Side-chain substitutions in a minibinder against a Medicago truncatula Rad60 SUMO-like protein

The surface that the binder covered was made of a short helix and its neighbouring loops, where lysines and arginines surrounded an exposed isoleucine and a tyrosine. It belonged to the ubiquitin-like Rad60 SUMO-like protein of Medicago truncatula, and the binder was a 92-residue chain that laid two helices across it. All structures and effects described here were computed rather than measured, with each outcome drawn from a comparison of predicted interfaces.

The target sequence was: MASNGKRKASERDEISSDDSVRINFSIRAQDGSRVFFKVNPDRYLKIPFKKYCQKSNLEYETVTFLLEGKRINGNRQTPRTLKLKNGAEIDVMKQQTGGGDEAL

The starting binder sequence was: GKMILETLISIVETLIDIVIEIADYIYDTVLKAIKAFYKYYKKTSGLSPEEVDRMEEQTEERFNDQVNRIVDYLLGHLKGIKKKLKELLAAQ

Predicted starting complex, target first:
Amino acid sequence: MASNGKRKASERDEISSDDSVRINFSIRAQDGSRVFFKVNPDRYLKIPFKKYCQKSNLEYETVTFLLEGKRINGNRQTPRTLKLKNGAEIDVMKQQTGGGDEAL
Amino acid sequence: GKMILETLISIVETLIDIVIEIADYIYDTVLKAIKAFYKYYKKTSGLSPEEVDRMEEQTEERFNDQVNRIVDYLLGHLKGIKKKLKELLAAQ
């Protein structure tokens, strides 16, 4: 029979249903600085992006987030729908009038 | 004076930070609960794993949308207050 050891296991019982599925990524500014995130792959990226903007003294509405040069919409996209892999880098840039070549 | 306005702006910025941190906590907590429920439901419902996954996706999407609405409402109000305070400060 199992003993009480399972109940007192120091780290084994810190089960989170999503610990093994969380996705890590970074947001990289134009100056090369990075902020790292580890999030549930099924949440919208809006809050992580707003958190980045708040800590970086940026206005969320004035920046563009890019994945591999392509504009992404954190308002309704999740790491899963974007097919992010662990270690993904998301670039952030200030928006420009016209929006032509963008990006970086 | 100017110092009072600067202090009020700082307070509003702190409230914005608090809203964001509360939303982050709620996301982590509620998504864990949703996933735990559907993990259990997948074992017990008799439905195919694919059907249960689809149900979970719909529940997560509705939750995500609700958080977006609440956060947009609160931050919109706080940022509006901050904008007015900054306009008053600039007029000093």

Each variant was made from, and compared with, the best design up to that point, called the parent.

Variant 1. Asp17Tyr replaced an aspartate on the binder's first helix that hydrogen-bonded to target Gln54 and rested against it. Predicted affinity was far lower. The binder could no longer be placed reliably, perhaps because a bulky ring was hard to accommodate beside the target helix.

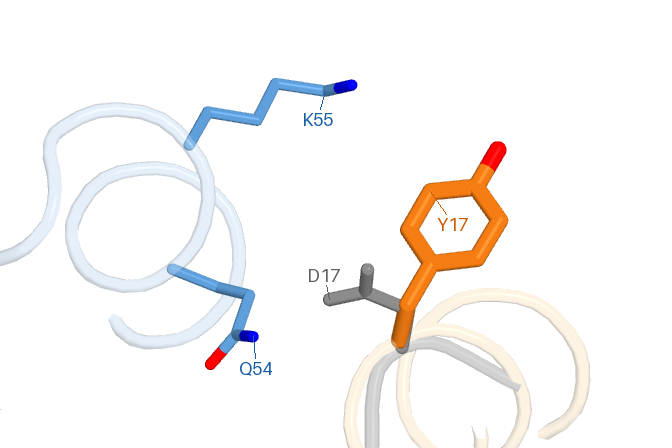
Asp17Tyr is overlaid on the parent's pose near target Gln54 and Lys55, with the old side chain gray, the new one orange and target residues blue. Throughout, dashed lines are the polar contacts of just the one model drawn; the text counts only contacts that most of the models share.

Variant 2. On the binder's second helix, Asn64 hydrogen-bonded to the backbone of target Asp42 and Tyr44 and lay against Arg43 and Tyr44. Asn64Ile lowered predicted affinity sharply and left the binding mode uncertain. An isoleucine side chain cannot form hydrogen bonds, so the target's loop backbone probably lost its polar partner.

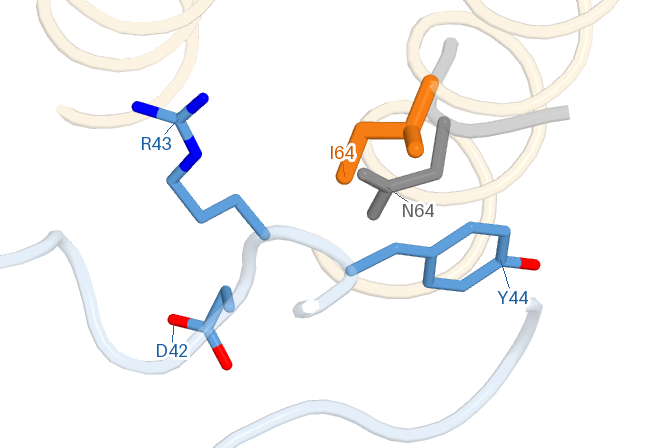
Asn64Ile is overlaid on the parent's pose beside target Asp42, Arg43 and Tyr44.

Variant 3. Lys35Gln neutralised a binder lysine that formed a salt bridge with target Asp42 but also sat near the positive Arg80. The result was a much lower predicted affinity. No dependable complex emerged, so it was unclear whether the missing charge or something else was responsible.

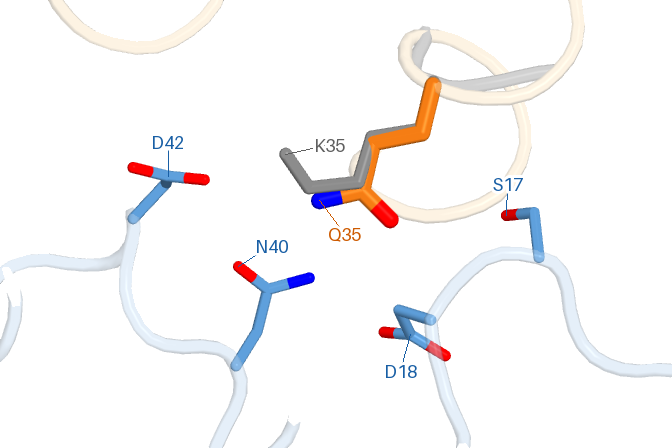
Lys35Gln is overlaid on the parent's pose near target Asn40 and Asp42.

Variant 4. Leu31Asn and Asp65Val came together. Binder Leu31 had touched target Asn40 and Arg43, while Asp65 had hydrogen-bonded to target Tyr44 and paired with Arg76. Predicted affinity fell far below the parent's, with no trustworthy placement. Lost nonpolar packing, lost polar bonds or both could have been the cause.

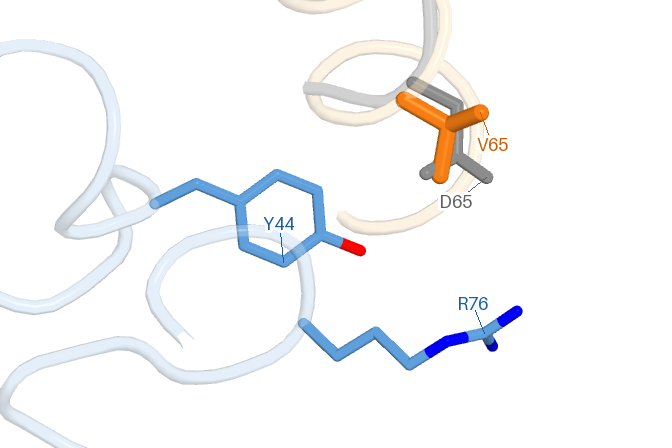
Asp65Val is shown with target Tyr44 and Arg76.

Variant 5. Glu61Asp shortened a second-helix side chain that formed a salt bridge with target Arg76. Predicted affinity was lower. The aspartate only grazed target Tyr44 and made no bridge, which suggested that the same charge, held one carbon closer to the backbone, could not reach the arginine.

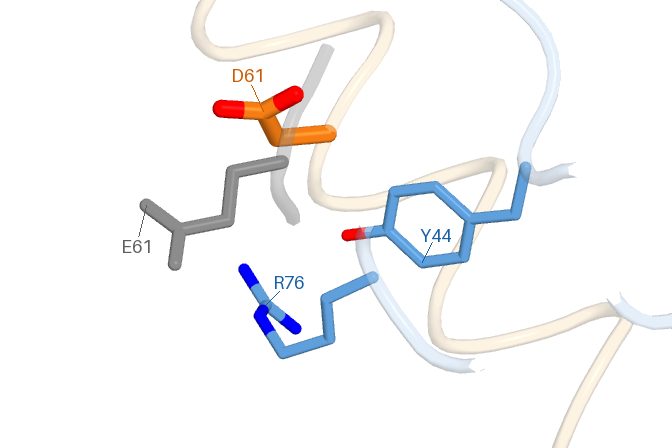
Glu61Asp is shown with target Tyr44 and Arg76.

Variant 6. Tyr27 of the first helix lay against target Arg43 and Ile47. With Tyr27His, predicted affinity was much lower, and the complex could not be modelled with confidence. The smaller, more polar ring was probably a poor cover for the isoleucine and the arginine's carbon chain.

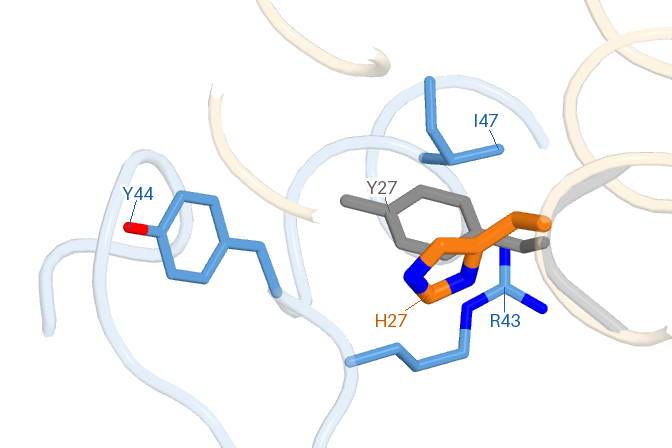
Tyr27His is overlaid on the parent's pose beside target Arg43, Tyr44 and Ile47.

Variant 7. Lys35Arg kept the positive charge of the binder residue that bridged to target Asp42. This variant had far lower predicted affinity and no well-defined position on the target. Charge alone evidently did not account for the lysine's role in this parent, and arginine's broader head may have fitted badly.

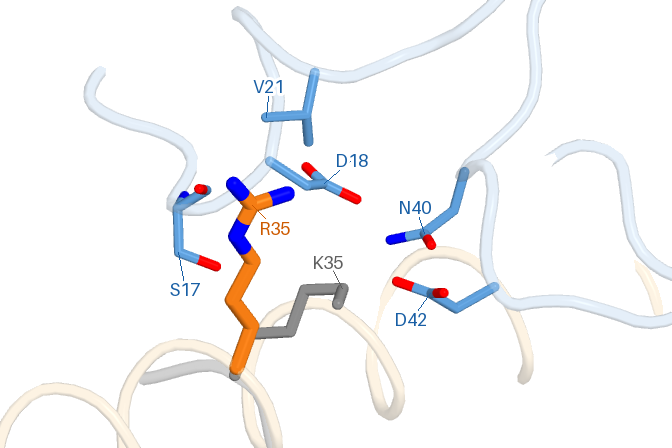
Lys35Arg is overlaid on the parent's pose near target Val21, Asn40 and Asp42.

Variant 8. Lys32Asp reversed the charge of a first-helix residue that had no consistent contact with the target. Predicted affinity was far higher, and this variant became the parent. Asp32 formed a salt bridge with target Arg22 and a hydrogen bond with Asn40. The binder also shifted, pairing its Asp28 with target Arg43 and its Lys79 with target Glu59. An acid probably suited these nearby arginines, which a lysine would tend to repel.

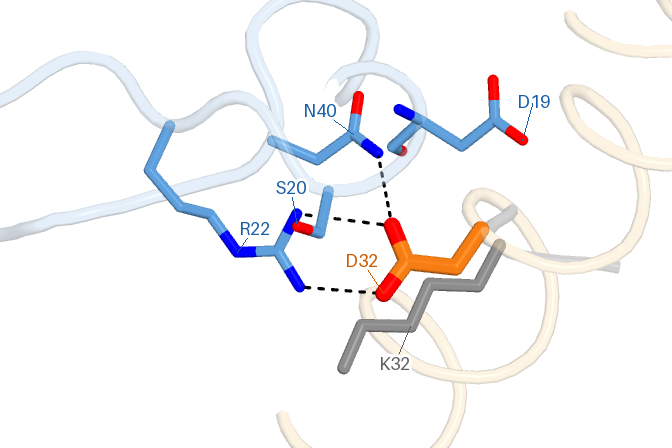
Lys32Asp is shown near target Arg22 and Asn40, with the old binder overlaid on the new pose.

Variant 9. Asp17Tyr was made again in the new parent, where the aspartate still hydrogen-bonded to target Gln54. Once more predicted affinity dropped steeply, and no reliable arrangement was found. The added contacts around binder Asp32 apparently could not offset a large ring here.

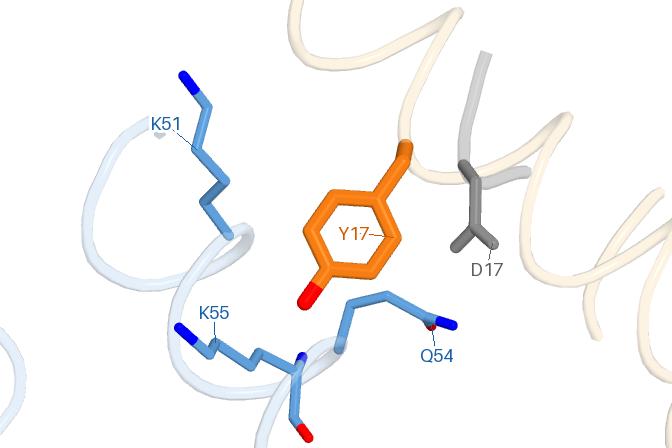
Asp17Tyr is shown with target Lys51, Gln54 and Lys55.

Variant 10. Asp32Trp replaced the binder's partner for target Arg22 and Asn40, while Lys43Arg changed a binder residue with no regular target contact. Together they gave much lower predicted affinity. Neither new side chain engaged the target steadily. Loss of the aspartate's bonds was the likelier cause, although the substitutions were not separated.

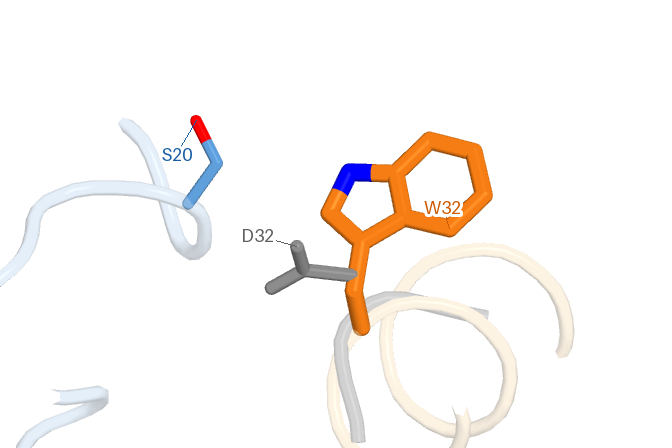
Asp32Trp is shown near target Ser20, with the old binder overlaid on the new pose.

Variant 11. Ile20Ser put a small polar residue where the binder's isoleucine had leaned on target Lys51 and Gln54. Predicted affinity came out far lower. Serine touched only Lys51, and the links from binder Asp17 to target Gln54 and binder Asp28 to target Arg43 disappeared. The long side chains of the target helix seemed to need more nonpolar bulk against them.

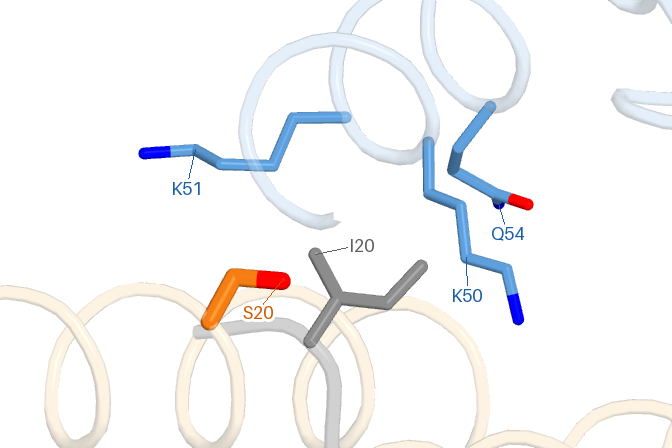
Ile20Ser is shown with target Lys50, Lys51 and Gln54.

Variant 12. Asp32Gln and Asp72Glu altered two binder acids, which had formed salt bridges with target Arg22 and Lys46 respectively. Predicted affinity was much lower, and the binder's placement became doubtful. Removing the charge at position 32 was a plausible cause, but the longer acid at 72 could also have contributed.

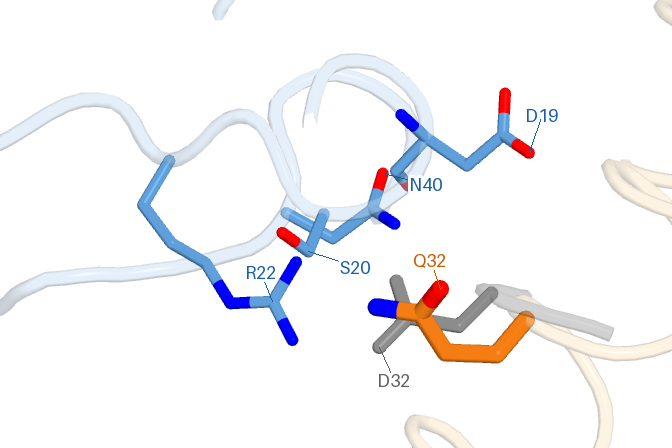
Asp32Gln is overlaid on the parent's pose near target Arg22 and Asn40.

Variant 13. Leu31Tyr enlarged the binder residue nestled against target Asn40 and Arg43. A large drop in predicted affinity followed. Tyrosine touched Asn40 and Asp42 but not Arg43, and binder Lys79 lost its bridge to target Glu59. The rigid ring may have fitted this loop less well than leucine did.

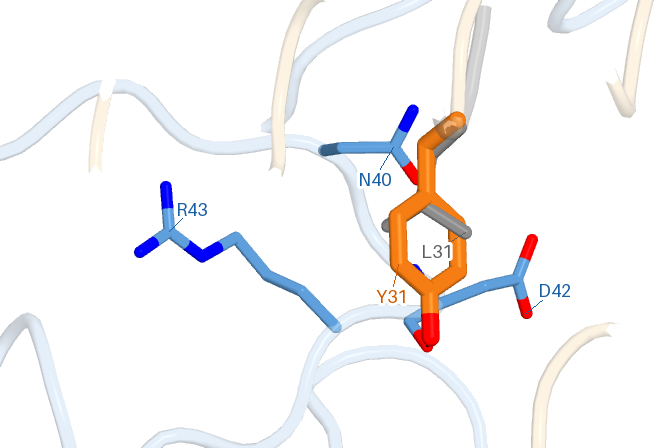
Leu31Tyr is shown with target Asn40, Asp42 and Arg43, with the old binder overlaid on the new pose.

Variant 14. Asp72Met removed the second-helix acid that paired with target Lys46. This left predicted affinity far lower. Methionine lay along target Lys46 and Lys50, and binder Asn68 lost its hydrogen bond to the backbone of target Asn75. Between two lysines, nonpolar contact was apparently no replacement for negative charge.

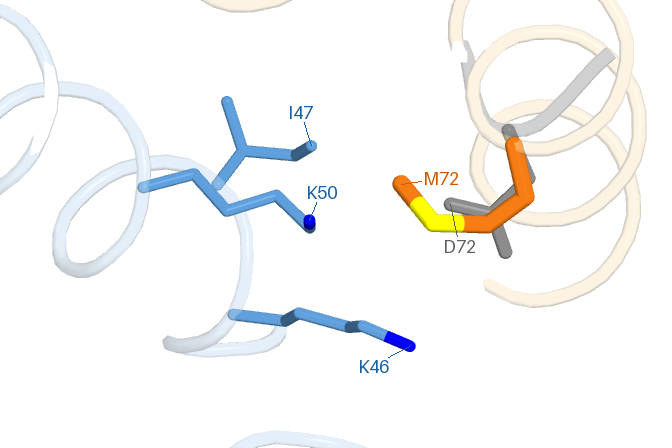
Asp72Met is shown with target Lys46, Ile47 and Lys50.

Variant 15. Ile20Phe placed an aromatic ring where the binder's isoleucine met target Lys51 and Gln54. Predicted affinity was higher, and the substitution was carried forward. Phenylalanine reached target Ile47 and Lys50 as well. The binder shifted, bringing its Ile16 onto target Gln54 and its Asp72 into a bridge with target Lys50, while its Asp17 left Gln54 and its Asp28 left Arg43. Broader coverage of the target helix probably outweighed those losses, consistent with serine's poor showing.

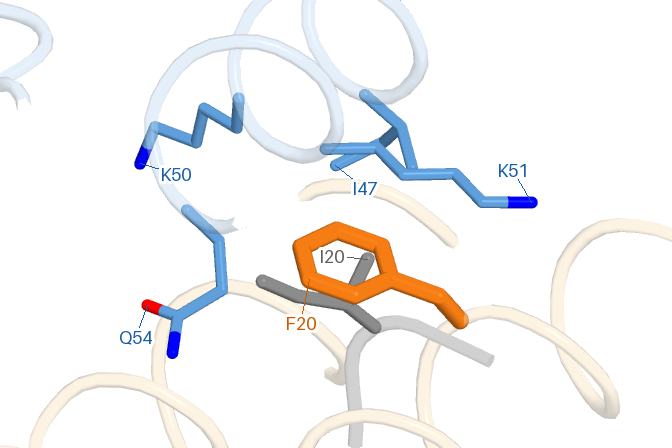
Ile20Phe is shown with target Ile47, Lys50, Lys51 and Gln54.

Variant 16. Lys35Glu and Glu60Leu changed two binder residues that touched target Asp42, the lysine through a salt bridge and the glutamate despite their shared charge. The pair raised predicted affinity and gave the next parent. Leu60 rested on Asp42, Glu35 had no lasting contact, and binder Ala23 met target Ile47. Relief of repulsion, between binder Glu60 and target Asp42 or binder Lys35 and target Arg80, may have helped. Neither substitution could be credited alone, and the contacts did not explain why this variant tolerated losing Lys35 when earlier ones had not.

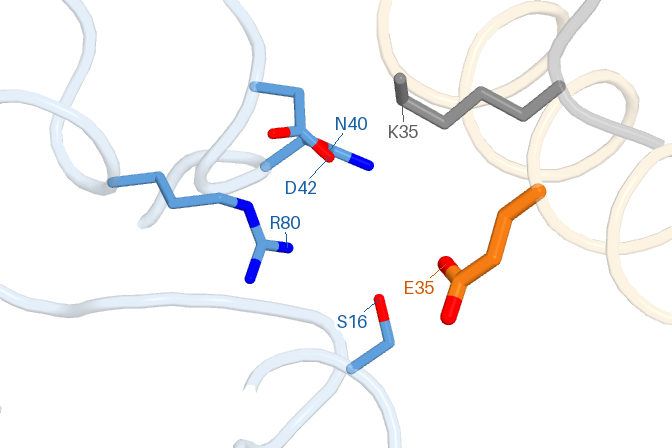
Lys35Glu is shown with target Asn40, Asp42 and Arg80.

Variant 17. Tyr27Phe took the hydroxyl off the binder ring that lay on target Arg43. Predicted affinity was about the same, so the parent was kept. Phenylalanine preserved that contact, although binder Ala23 parted from target Ile47. Taken with the histidine result, this suggested that the six-membered ring mattered more than its hydroxyl.

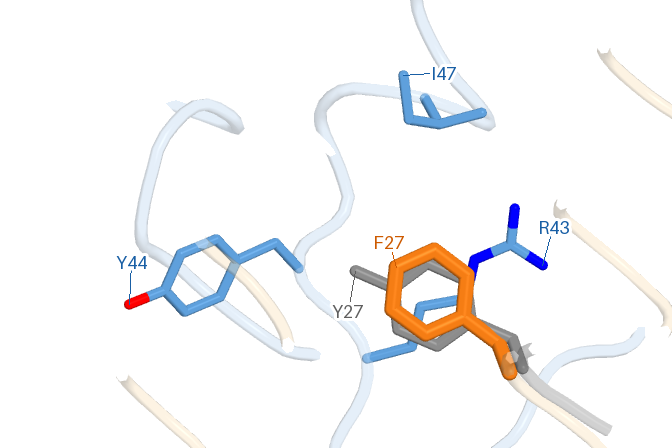
Tyr27Phe is shown with target Arg43, Tyr44 and Ile47.

Variant 18. Asp17Glu lengthened a binder acid that by now had no stable contact with the target. Predicted affinity was essentially unchanged, and the parent stayed. Glutamate found no steady partner either, which probably explained why this conservative change mattered so little.

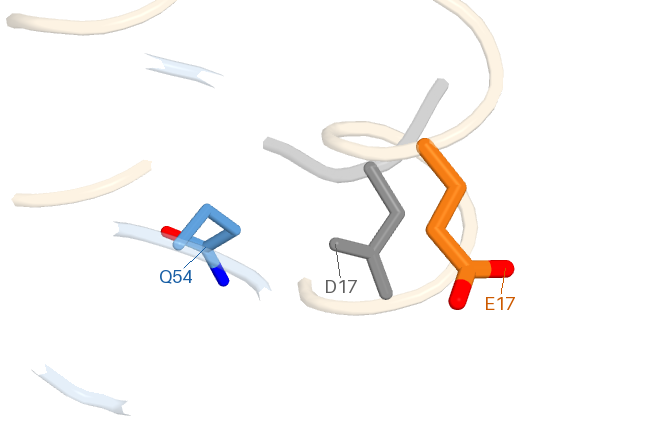
Asp17Glu is shown with target Gln54.

The best design overall was variant 16, which carried Ile20Phe, Lys32Asp, Lys35Glu and Glu60Leu. Its interface was modelled with confidence, and its predicted affinity was far higher than that of the starting binder.

Its sequence was: GKMILETLISIVETLIDIVFEIADYIYDTVLDAIEAFYKYYKKTSGLSPEEVDRMEEQTLERFNDQVNRIVDYLLGHLKGIKKKLKELLAAQ

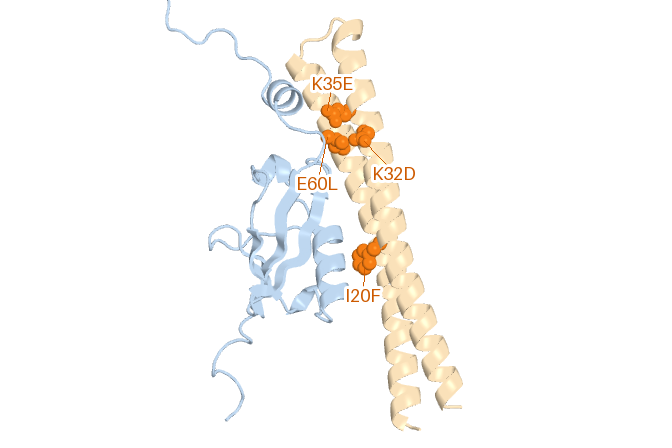
The whole final complex is shown with the target pale blue, the binder pale orange and the side chains that differ from the start as orange spheres.

What the predictions favored against this target was a band of nonpolar packing flanked by acids. On the binder's first helix, that meant phenylalanine at 20 across target Ile47, Lys50, Lys51 and Gln54, tyrosine or phenylalanine at 27 on Arg43, and leucine at 31 against the loop around Asn40. On the second helix, asparagine was preferred at 64, where it bonded to the target backbone.

The favored acids faced the target's basic residues: binder Asp32 met Arg22, and binder Asp72 met Lys46 and Lys50. Glutamate did better than aspartate at binder position 61 in the starting design. The final model also paired binder Asp24 with target Arg43 and Lys51, and binder Asp65 with target Arg76, though neither was tested alone. Near the target's own Asp42, binder Leu60 and Glu35 were favored as a pair.

The predictions argued against giving up the acids at binder positions 32 and 72, against smaller polar residues at 20 and 27, and against isoleucine at 64. They also disfavored glutamine or arginine as a lone replacement for Lys35. Extra bulk depended on where it was placed: a ring raised predicted affinity at position 20, whereas tyrosine lowered it greatly at 17 and 31.